Side chains at the interface of an antibody Fv and a BON domain-containing protein

The starting design is an antibody Fv that sits against helices and neighboring loops of its target, a BON domain-containing protein from the Terrabacteria group. Every structure and outcome here comes from a structural model, so each is a plausible prediction that no measurement has confirmed.

Target sequence: MNTRPSQQPPGHYELRIEGHLSEHWSTWFDGLTLTHADDGTTILRGPVTDQAQLHGLIARIRDLGATLLSVNVSDADS

Starting design: VH: EVTLKESGPALVKPTQTLTLTCTFSGFSGGGKSLVLGWIRQPPGKALEWLANILIEDEKWYNPSLKNRLTISKDTSKNQVVLTMTNMDPVDTATYYCARVTRNGFPVWGQGTMVTVSS VL: DIQMTQSPSSLSASVGDRVTITCLASEDIGDGLAWYQQKPGKAPKLLIYAADKLQSGVPSRFSGSGSGTDYTLTISSLQPEDFATYYCQQNEEMPGTFGGGTKVEIK

Predicted starting complex, target first:
Amino acid sequence: MNTRPSQQPPGHYELRIEGHLSEHWSTWFDGLTLTHADDGTTILRGPVTDQAQLHGLIARIRDLGATLLSVNVSDADS
Amino acid sequence: EVTLKESGPALVKPTQTLTLTCTFSGFSGGGKSLVLGWIRQPPGKALEWLANILIEDEKWYNPSLKNRLTISKDTSKNQVVLTMTNMDPVDTATYYCARVTRNGFPVWGQGTMVTVSS
Amino acid sequence: DIQMTQSPSSLSASVGDRVTITCLASEDIGDGLAWYQQKPGKAPKLLIYAADKLQSGVPSRFSGSGSGTDYTLTISSLQPEDFATYYCQQNEEMPGTFGGGTKVEIK
Repeated sequence: MNTRPSQQPPGHYELRIEGHLSEHWSTWFDGLTLTHADDGTTILRGPVTDQAQLHGLIARIRDLGATLLSVNVSDADS
Repeated sequence: EVTLKESGPALVKPTQTLTLTCTFSGFSGGGKSLVLGWIRQPPGKALEWLANILIEDEKWYNPSLKNRLTISKDTSKNQVVLTMTNMDPVDTATYYCARVTRNGFPVWGQGTMVTVSS
Repeated sequence: DIQMTQSPSSLSASVGDRVTITCLASEDIGDGLAWYQQKPGKAPKLLIYAADKLQSGVPSRFSGSGSGTDYTLTISSLQPEDFATYYCQQNEEMPGTFGGGTKVEIK
């Protein structure tokens, strides 16, 4: 049934960080899932409600001393 | 880079509560995403980590001292405050504030010497 | 918490000597290891981060090596200004923990 588009869900993002970020930092990124990739990078995935939240997450990664490698829109079921 | 300065009393009597303030600068409008920590060093002894804070819900304390320590952060004043209860002469040390990153502590304050005696 | 065991606790050496200081972690910390220099009356200064990366402004005679649980700080040719106490610190887990320190005395 095609109705008028309503609210879209928040965008789902994938933020890739160089190297291993320990699990204890995961609560700092509430609402995002932290996983360690086979290539040694760390991936933060999840919903981001707006650009202000996205830029806030990027600033947190910077101030933690981590290197942000990429920011991508991801599928919610990834 | 962030600049850090510790302030607080040089002398505290046994059983009193110590309050130390770390003022951070070099960040315009900011500090919400900085992790700051406290480390102490008794004269002639090794460094001992005390506490780190990111935000009020994300704090870490030295387990051996956790019942005596409270850390808080006020980004509107660019300050981190450490409170340590029930001071004893063995707590005599230089107290340092430091910026905490995943790569270690790249920035330290000059430290403040706190003596606990009658 | 990850425990850091540092050795030796002290050493004496002559100018020009090669000095080696060891740090052992109680569990695998990968490259999450830093080295600090502390001179009397001063705050610690970061020398090495990520196990083997030299902090800006640090002389190249300082180097770090190791991975897993075993780490080494090397001073290739000791200078008079290198009289200090050296500390390792793990940065794999918050909160980072320090080794007990190594006091280096210049003969």

The prefixes H: and L: mark the binder's heavy and light chains, target residues carry no prefix, and numbering is sequential along each chain.

In CDR-H1, H:Ser33 rests on Arg60 and Asp63 and hydrogen bonds to the latter, H:Leu34 also leans on Asp63, and H:Val35 meets Trp25. From CDR-H2, H:Leu54 and H:Glu58 lie against Trp28. CDR-H3 mostly engages the target's backbone: H:Arg99 bonds to it at Asp63, H:Arg102 at His20 and Leu64, and H:Asn103 at Gly65, while H:Thr101 sits against Leu64. In CDR-L3, L:Glu92 hydrogen bonds to His20 and Ser22, and L:Met94 covers His24 and Trp25. Each mutant is compared with the baseline, the best design up to that point.

What happens with H:Leu34Arg and H:Glu58Gln?

Result: The pair is computed to be unfavorable, and the starting design remains the baseline. The leucine lies against Asp63 and the glutamate against Trp28. An arginine near an aspartate might look attractive, but the mutant has no reliable placement on the target, so its contacts cannot explain the outcome.

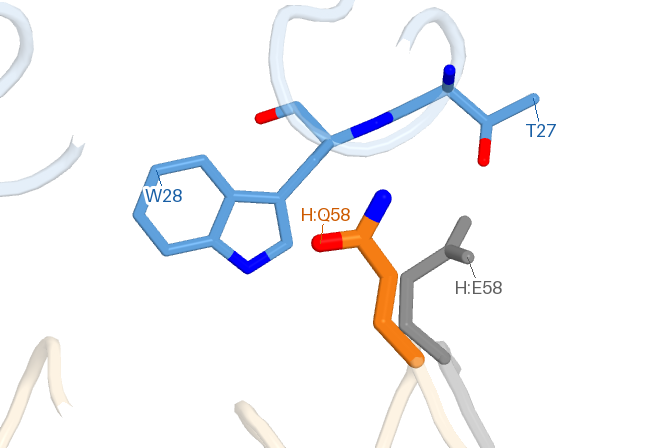
H:Glu58Gln beside Thr27 and Trp28, with the mutant laid onto the earlier design's pose, the old side chain gray, the new one orange and target residues blue. Here and below, any dashes link polar atoms that lie close in one sampled model; only those that persist from model to model count as bonds in the text.

How do H:Leu34Asp and H:Glu58Asp fare at the same positions?

Result: This mutant is computed to be unfavorable and is set aside. Its position on the target is again uncertain. Repulsion from Asp63 and a shorter reach toward Trp28 are conceivable, though repulsion could not account for the preceding mutant.

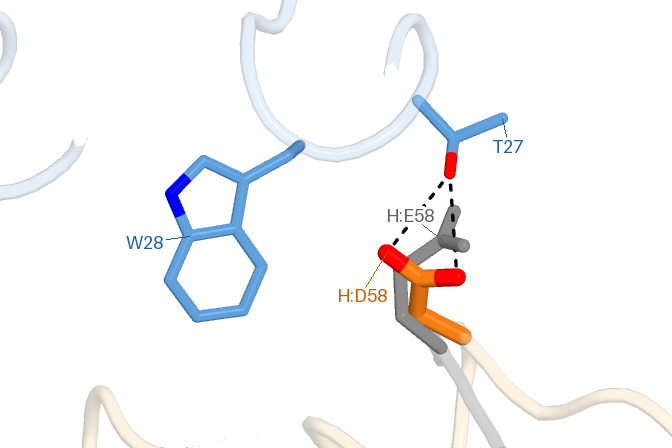
H:Glu58Asp with the target's Thr27 and Trp28.

What follows from H:Trp60His together with L:Met94Leu?

Result: The combination is computed to be favorable, and both changes enter the baseline. H:Trp60 has no consistent contact, whereas the smaller histidine grazes His24 and Thr27. L:Leu94 stays against His24 but gives up methionine's contact with Trp25 and the backbone hydrogen bond to His24. H:Leu34 loosens from Asp63, and L:Glu92 loses its backbone bond to Ser22. These contacts do not explain the gain, although leucine, being less flexible than methionine, may cost less to hold in place.

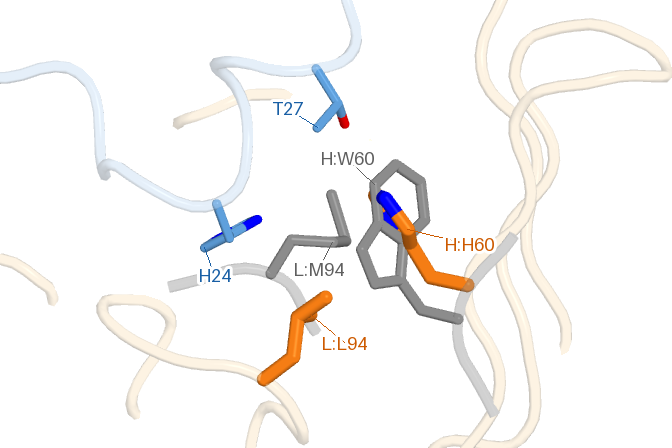
L:Met94Leu and H:Trp60His near His24 and Thr27, with the old binder laid onto the new pose.

Where do H:Lys32Gly and H:Arg99Gly take the design?

Result: The effect is computed to be strongly unfavorable, so neither is kept. In the baseline, H:Lys32 only brushes Trp28, while H:Arg99 hydrogen bonds to the backbone of Asp63. The mutant cannot be placed with confidence. Removing the arginine may matter, and glycines may also slacken both loops.

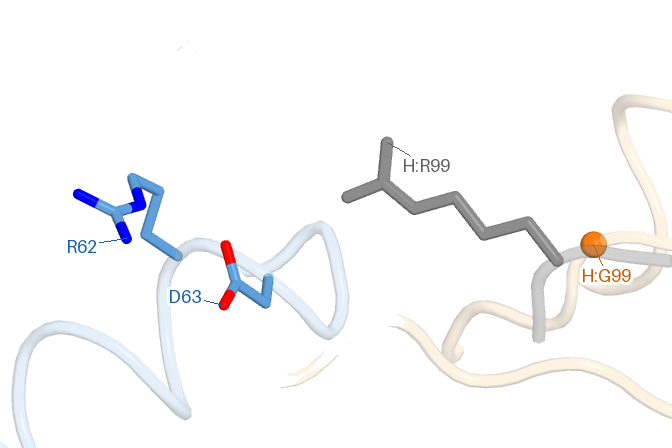
H:Arg99Gly next to Arg62 and Asp63.

What about H:Arg99Lys with H:Arg102Leu?

Result: These changes are computed to be unfavorable, and the baseline stands. The lysine keeps the charge but only skims Asp63, without the hydrogen bond. The leucine preserves H:Arg102's packing against Leu21, Leu64 and Ala66 and its main-chain bond to Leu64, but cannot make its bonds to the backbone of Glu18 and His20. L:Glu92 also loses its bond to His20. Arginine's hydrogen-bonding tip probably matters at one or both positions.

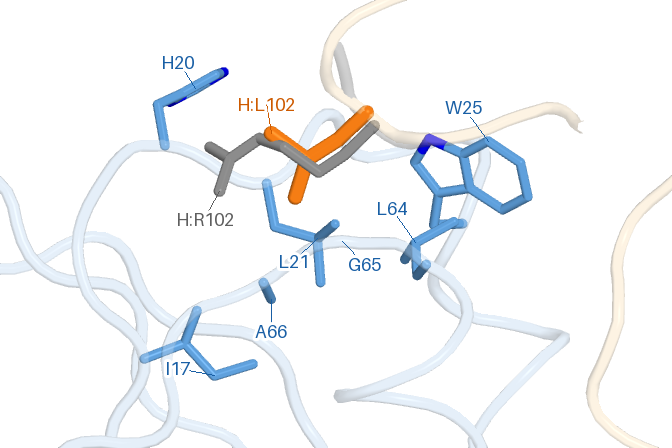
H:Arg102Leu among target residues including His20, Leu21, Leu64 and Ala66.

How does the design respond to H:Ile55Gly and L:Asn91Gly?

Result: This mutant is computed to be favorable and becomes the baseline. H:Ile55 lies against Trp28, which the glycine scarcely reaches. In the light chain, position 91 keeps its backbone hydrogen bond to Ser22 and adds one to His24. Glycine permits backbone shapes that other residues resist, which may help CDR-L3 settle against the target, but either change could be responsible.

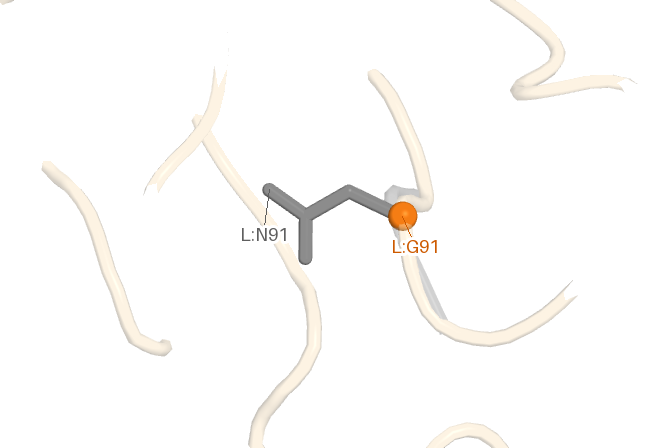
L:Asn91Gly, with no target residue near enough to be drawn.

What comes of H:Gly55Ile combined with H:Val100Trp?

Result: Together they are computed to be strongly unfavorable and are dropped. The isoleucine presses on Trp28 and Arg60, and the tryptophan adds His24 to valine's contact with Trp25. H:Arg102 gains contact with Gly65 but loses its bond to the Glu18 backbone, while H:Ser33 comes off Ala59 and H:Glu58 off Trp28. The added bulk seems to make its contacts at its neighbors' expense.

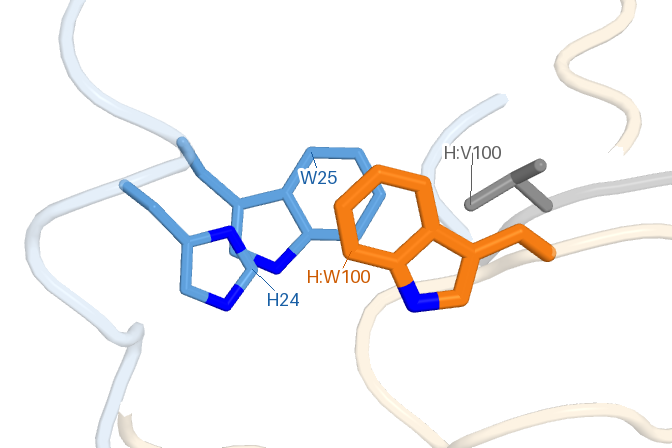
H:Val100Trp beside His24 and Trp25.

And if H:Gly55Ile comes with H:Leu54Val?

Result: This pairing, too, is computed to be strongly unfavorable, leaving the baseline unchanged. H:Leu54 spans Trp25 and Trp28, but the shorter valine reaches only Trp28. Position 55 swaps a faint touch on Trp28 for one on Arg60. Both mutants that restore the isoleucine fare badly, which suggests a preference for glycine, though neither isolates it.

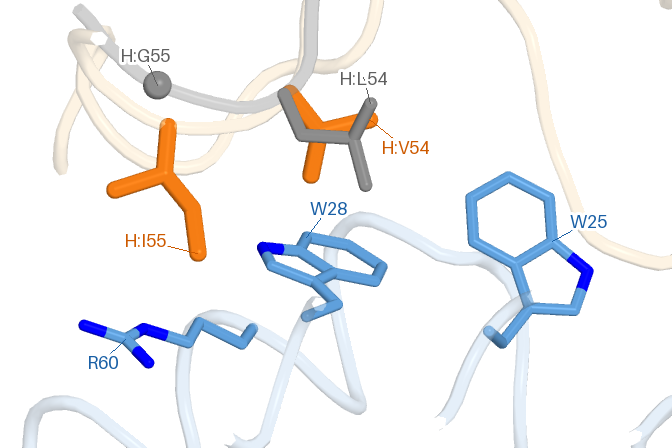
H:Leu54Val and H:Gly55Ile with Trp25, Trp28 and Arg60.

What do L:Glu93Thr and L:Gly96Leu bring?

Result: The outcome is computed to be favorable, and both are carried forward. Threonine grazes His24 just as glutamate does, and leucine brushes that histidine where glycine has no lasting contact. The clearer difference lies elsewhere, as H:Arg102 gains a salt bridge with Glu18. The benefit may therefore be indirect, through a small shift in how the Fv sits.

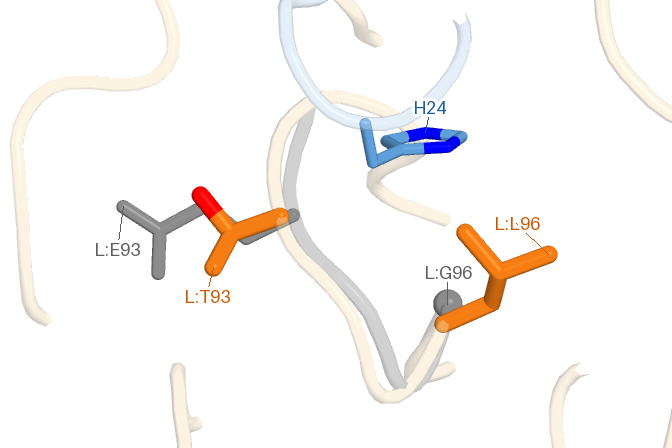
L:Glu93Thr and L:Gly96Leu near His24.

How do H:Val35Met and H:Arg102Gly compare with this baseline?

Result: They are computed to be strongly unfavorable and are not retained. Methionine extends beyond Trp25 to Trp28 and Leu64, while H:Ser33 slips off Ala59 and Arg60. Glycine keeps only the main-chain bond to Leu64, forfeiting arginine's salt bridge, packing and other hydrogen bonds. New contacts from L:Asp31 to His20 and L:Glu92 to Ser22 apparently cannot compensate.

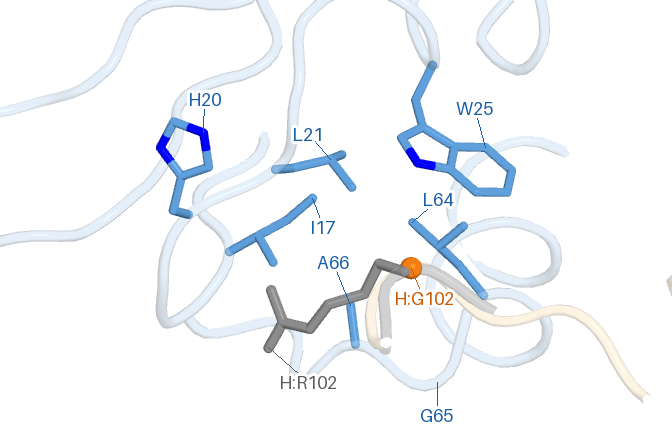
H:Arg102Gly amid target residues including His20, Leu21, Leu64 and Ala66.

What is the effect of H:Leu34Met and L:Asp31Tyr?

Result: The mutant is computed to be about neutral, so the baseline stays. Leucine and methionine both just reach Asp63, and the tyrosine loses aspartate's faint contact with His20. H:Arg102 also stops packing against Leu64. Both changed positions appear peripheral, which may be why these replacements are tolerated.

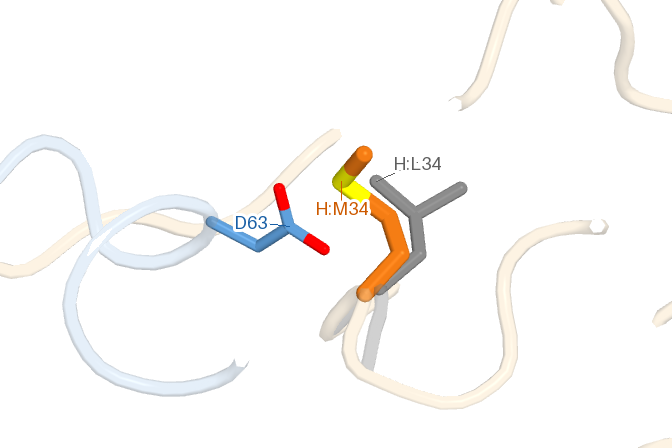
H:Leu34Met next to Asp63.

What should we expect from H:Leu54Trp and H:Thr101Val?

Result: This combination is computed to be strongly unfavorable and is discarded. Tryptophan keeps leucine's contacts with Trp25 and Trp28 and adds Phe29, while valine sits on Leu64 as threonine does. L:Glu92 gains a backbone bond to His24, but H:Ser33 leaves Ala59, and H:Arg102 loses its salt bridge and its packing against Leu64. The large ring may push the heavy chain out of position.

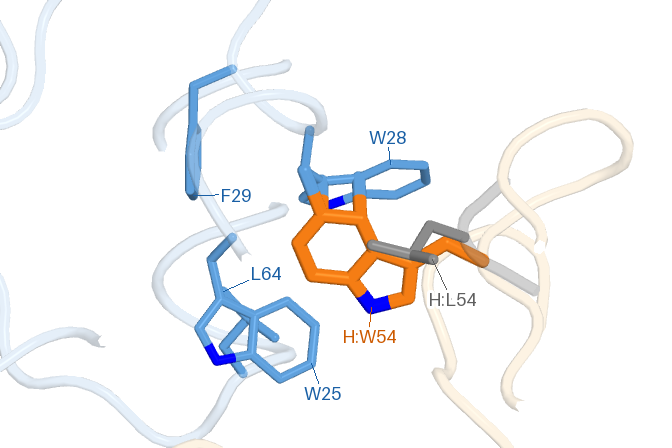
H:Leu54Trp among Trp25, Trp28, Phe29 and Leu64.

How does a mutant with H:Ser33Tyr and L:Leu94Thr do?

Result: It is computed to be unfavorable, and the baseline holds. Tyrosine retains serine's contacts with Ala59, Arg60 and Asp63 and reaches Trp28, but the hydrogen bond to Asp63 disappears. Threonine still meets His24, and L:Glu92 settles against Ser22. The cost may lie in the missing bond or in threonine's smaller nonpolar surface.

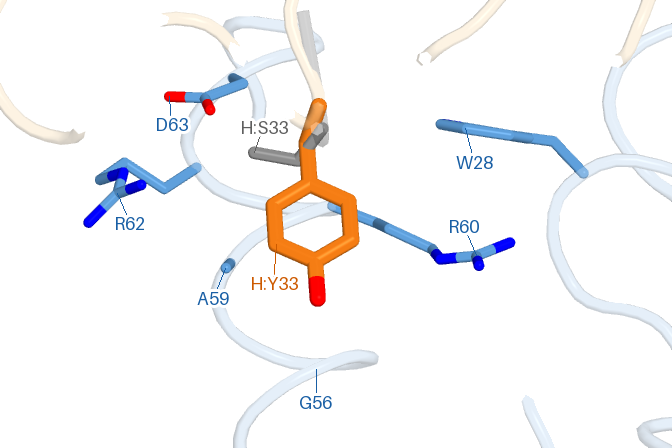
H:Ser33Tyr with nearby target residues including Trp28, Ala59, Arg60 and Asp63.

What if the changes are H:Gly30Phe and L:Leu94Phe?

Result: The phenylalanine pair is computed to be unfavorable and is left behind. Heavy-chain position 30 has no stable contact with either residue, and light-chain position 94 lies against His24 with both. The contacts offer no explanation.

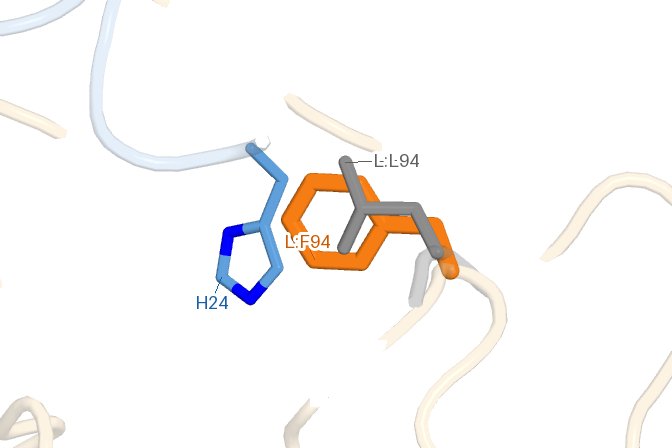
L:Leu94Phe beside His24.

Where do H:Gly30Ala and H:Glu58Asp lead?

Result: Their joint effect is computed to be unfavorable, and neither is adopted. Position 30 again stays clear of the target. In this baseline H:Glu58 hydrogen bonds to Thr27 and lies along Thr27 and Trp28, whereas aspartate, a carbon shorter, keeps only Trp28. Around it, H:His60 bonds to Thr27, H:Asn52 meets Trp28, H:Leu54 trades Trp25 for Arg60, and H:Arg102 loses its salt bridge. Glutamate's reach may matter, as may glycine's flexibility at position 30.

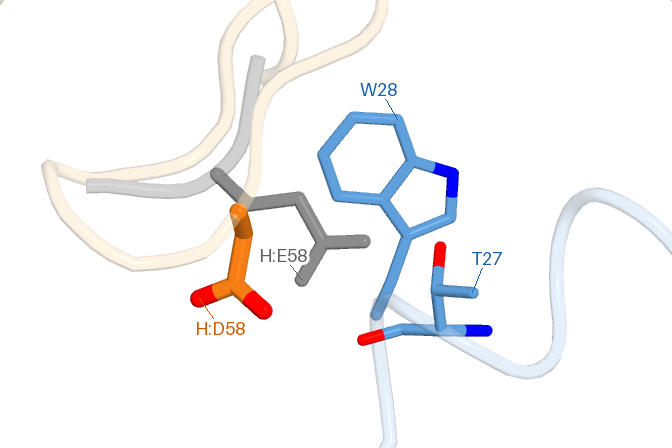
H:Glu58Asp alongside Thr27 and Trp28.

What do H:His60Leu and L:Leu94Gly do?

Result: The mutant is computed to be strongly unfavorable, so the baseline is kept. H:Leu60 lies against His24 and Trp28, where histidine only grazes the target. L:Gly94 exchanges packing against His24 for a backbone hydrogen bond to it. H:Val35, H:Trp49 and H:Asn52 gain contacts, but H:Ser33 loses Ala59, Arg60 and its bond to Asp63. This pattern suggests a shift that weakens the predicted hold of CDR-H1.

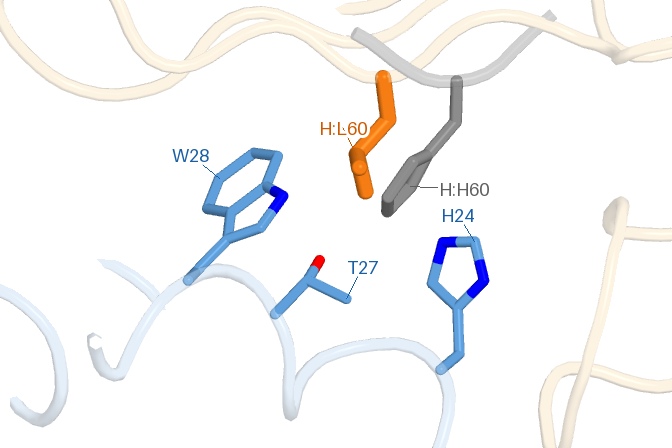
H:His60Leu near His24, Thr27 and Trp28.

How does the interface take H:Val35Leu and L:Leu94Tyr?

Result: These changes are computed to be strongly unfavorable and are not carried forward. Leucine adds Trp28, Asp63 and Leu64 to valine's contact with Trp25, and tyrosine stays on His24. L:Glu92 gains contact with Ser22, but H:Ser33 leaves Ala59 and Arg60, and H:Arg102 loses its salt bridge. H:Ser33 suffers the same losses in the H:Val35Met mutant, so a larger residue at position 35 may displace it.

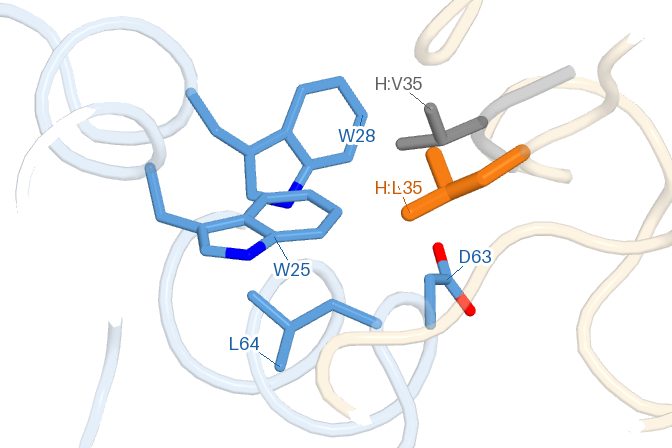
H:Val35Leu among Trp25, Trp28, Asp63 and Leu64.

What happens with L:Thr93Ala and L:Leu96Ile?

Result: The exchange is computed to be roughly neutral, and the baseline is unchanged. Alanine brushes His24 as threonine does, isoleucine loses leucine's light touch there, and H:Arg102 no longer packs against Leu64. The exact side chains seem to matter little within this narrow range.

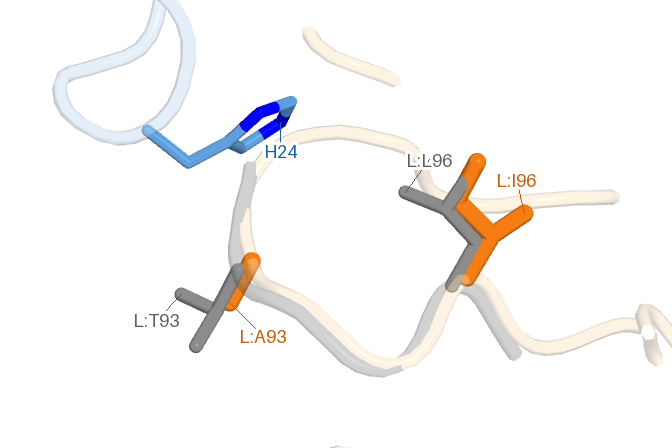
L:Thr93Ala and L:Leu96Ile next to His24.

The best design of the series carries H:Ile55Gly, H:Trp60His, L:Asn91Gly, L:Glu93Thr, L:Met94Leu and L:Gly96Leu. It is computed to be far more favorable than the start, and its interface is predicted with confidence.

Final design: VH: EVTLKESGPALVKPTQTLTLTCTFSGFSGGGKSLVLGWIRQPPGKALEWLANILGEDEKHYNPSLKNRLTISKDTSKNQVVLTMTNMDPVDTATYYCARVTRNGFPVWGQGTMVTVSS VL: DIQMTQSPSSLSASVGDRVTITCLASEDIGDGLAWYQQKPGKAPKLLIYAADKLQSGVPSRFSGSGSGTDYTLTISSLQPEDFATYYCQQGETLPLTFGGGTKVEIK

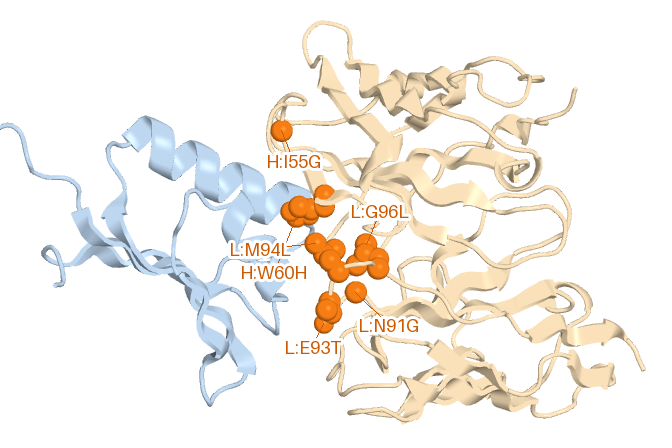
The whole final complex, with the target pale blue, the binder pale orange and the side chains that differ from the start as orange spheres.

What, then, does this target want from a binder? Since the changes come in pairs, preferences at single positions are inferences. The predictions favor arginine at H:102, where one residue pairs with Glu18, bonds to the target's backbone and lies along Leu21, Leu64 and Ala66. They also favor arginine at H:99 and a small hydrogen-bonding serine at H:33, both directed at Asp63. Around Trp25 and Trp28 they prefer aliphatic side chains of matched size, valine at H:35 and H:100 and leucine at H:54, with a glutamate at H:58 long enough to reach Thr27. Along His20, Ser22 and His24, they favor glycine at L:91 for backbone bonds, glutamate at L:92 for polar contacts and leucine at L:94 for packing.

At the rim, the predictions lean toward glycine at H:55, histidine at H:60, a small uncharged residue at L:93 and a branched nonpolar one at L:96. They disfavor replacing the CDR-H3 arginines, shortening H:Leu54 or H:Glu58, and forcing bulk against the target's tryptophans, where a larger side chain repeatedly touches more of the target while contacts elsewhere fall away.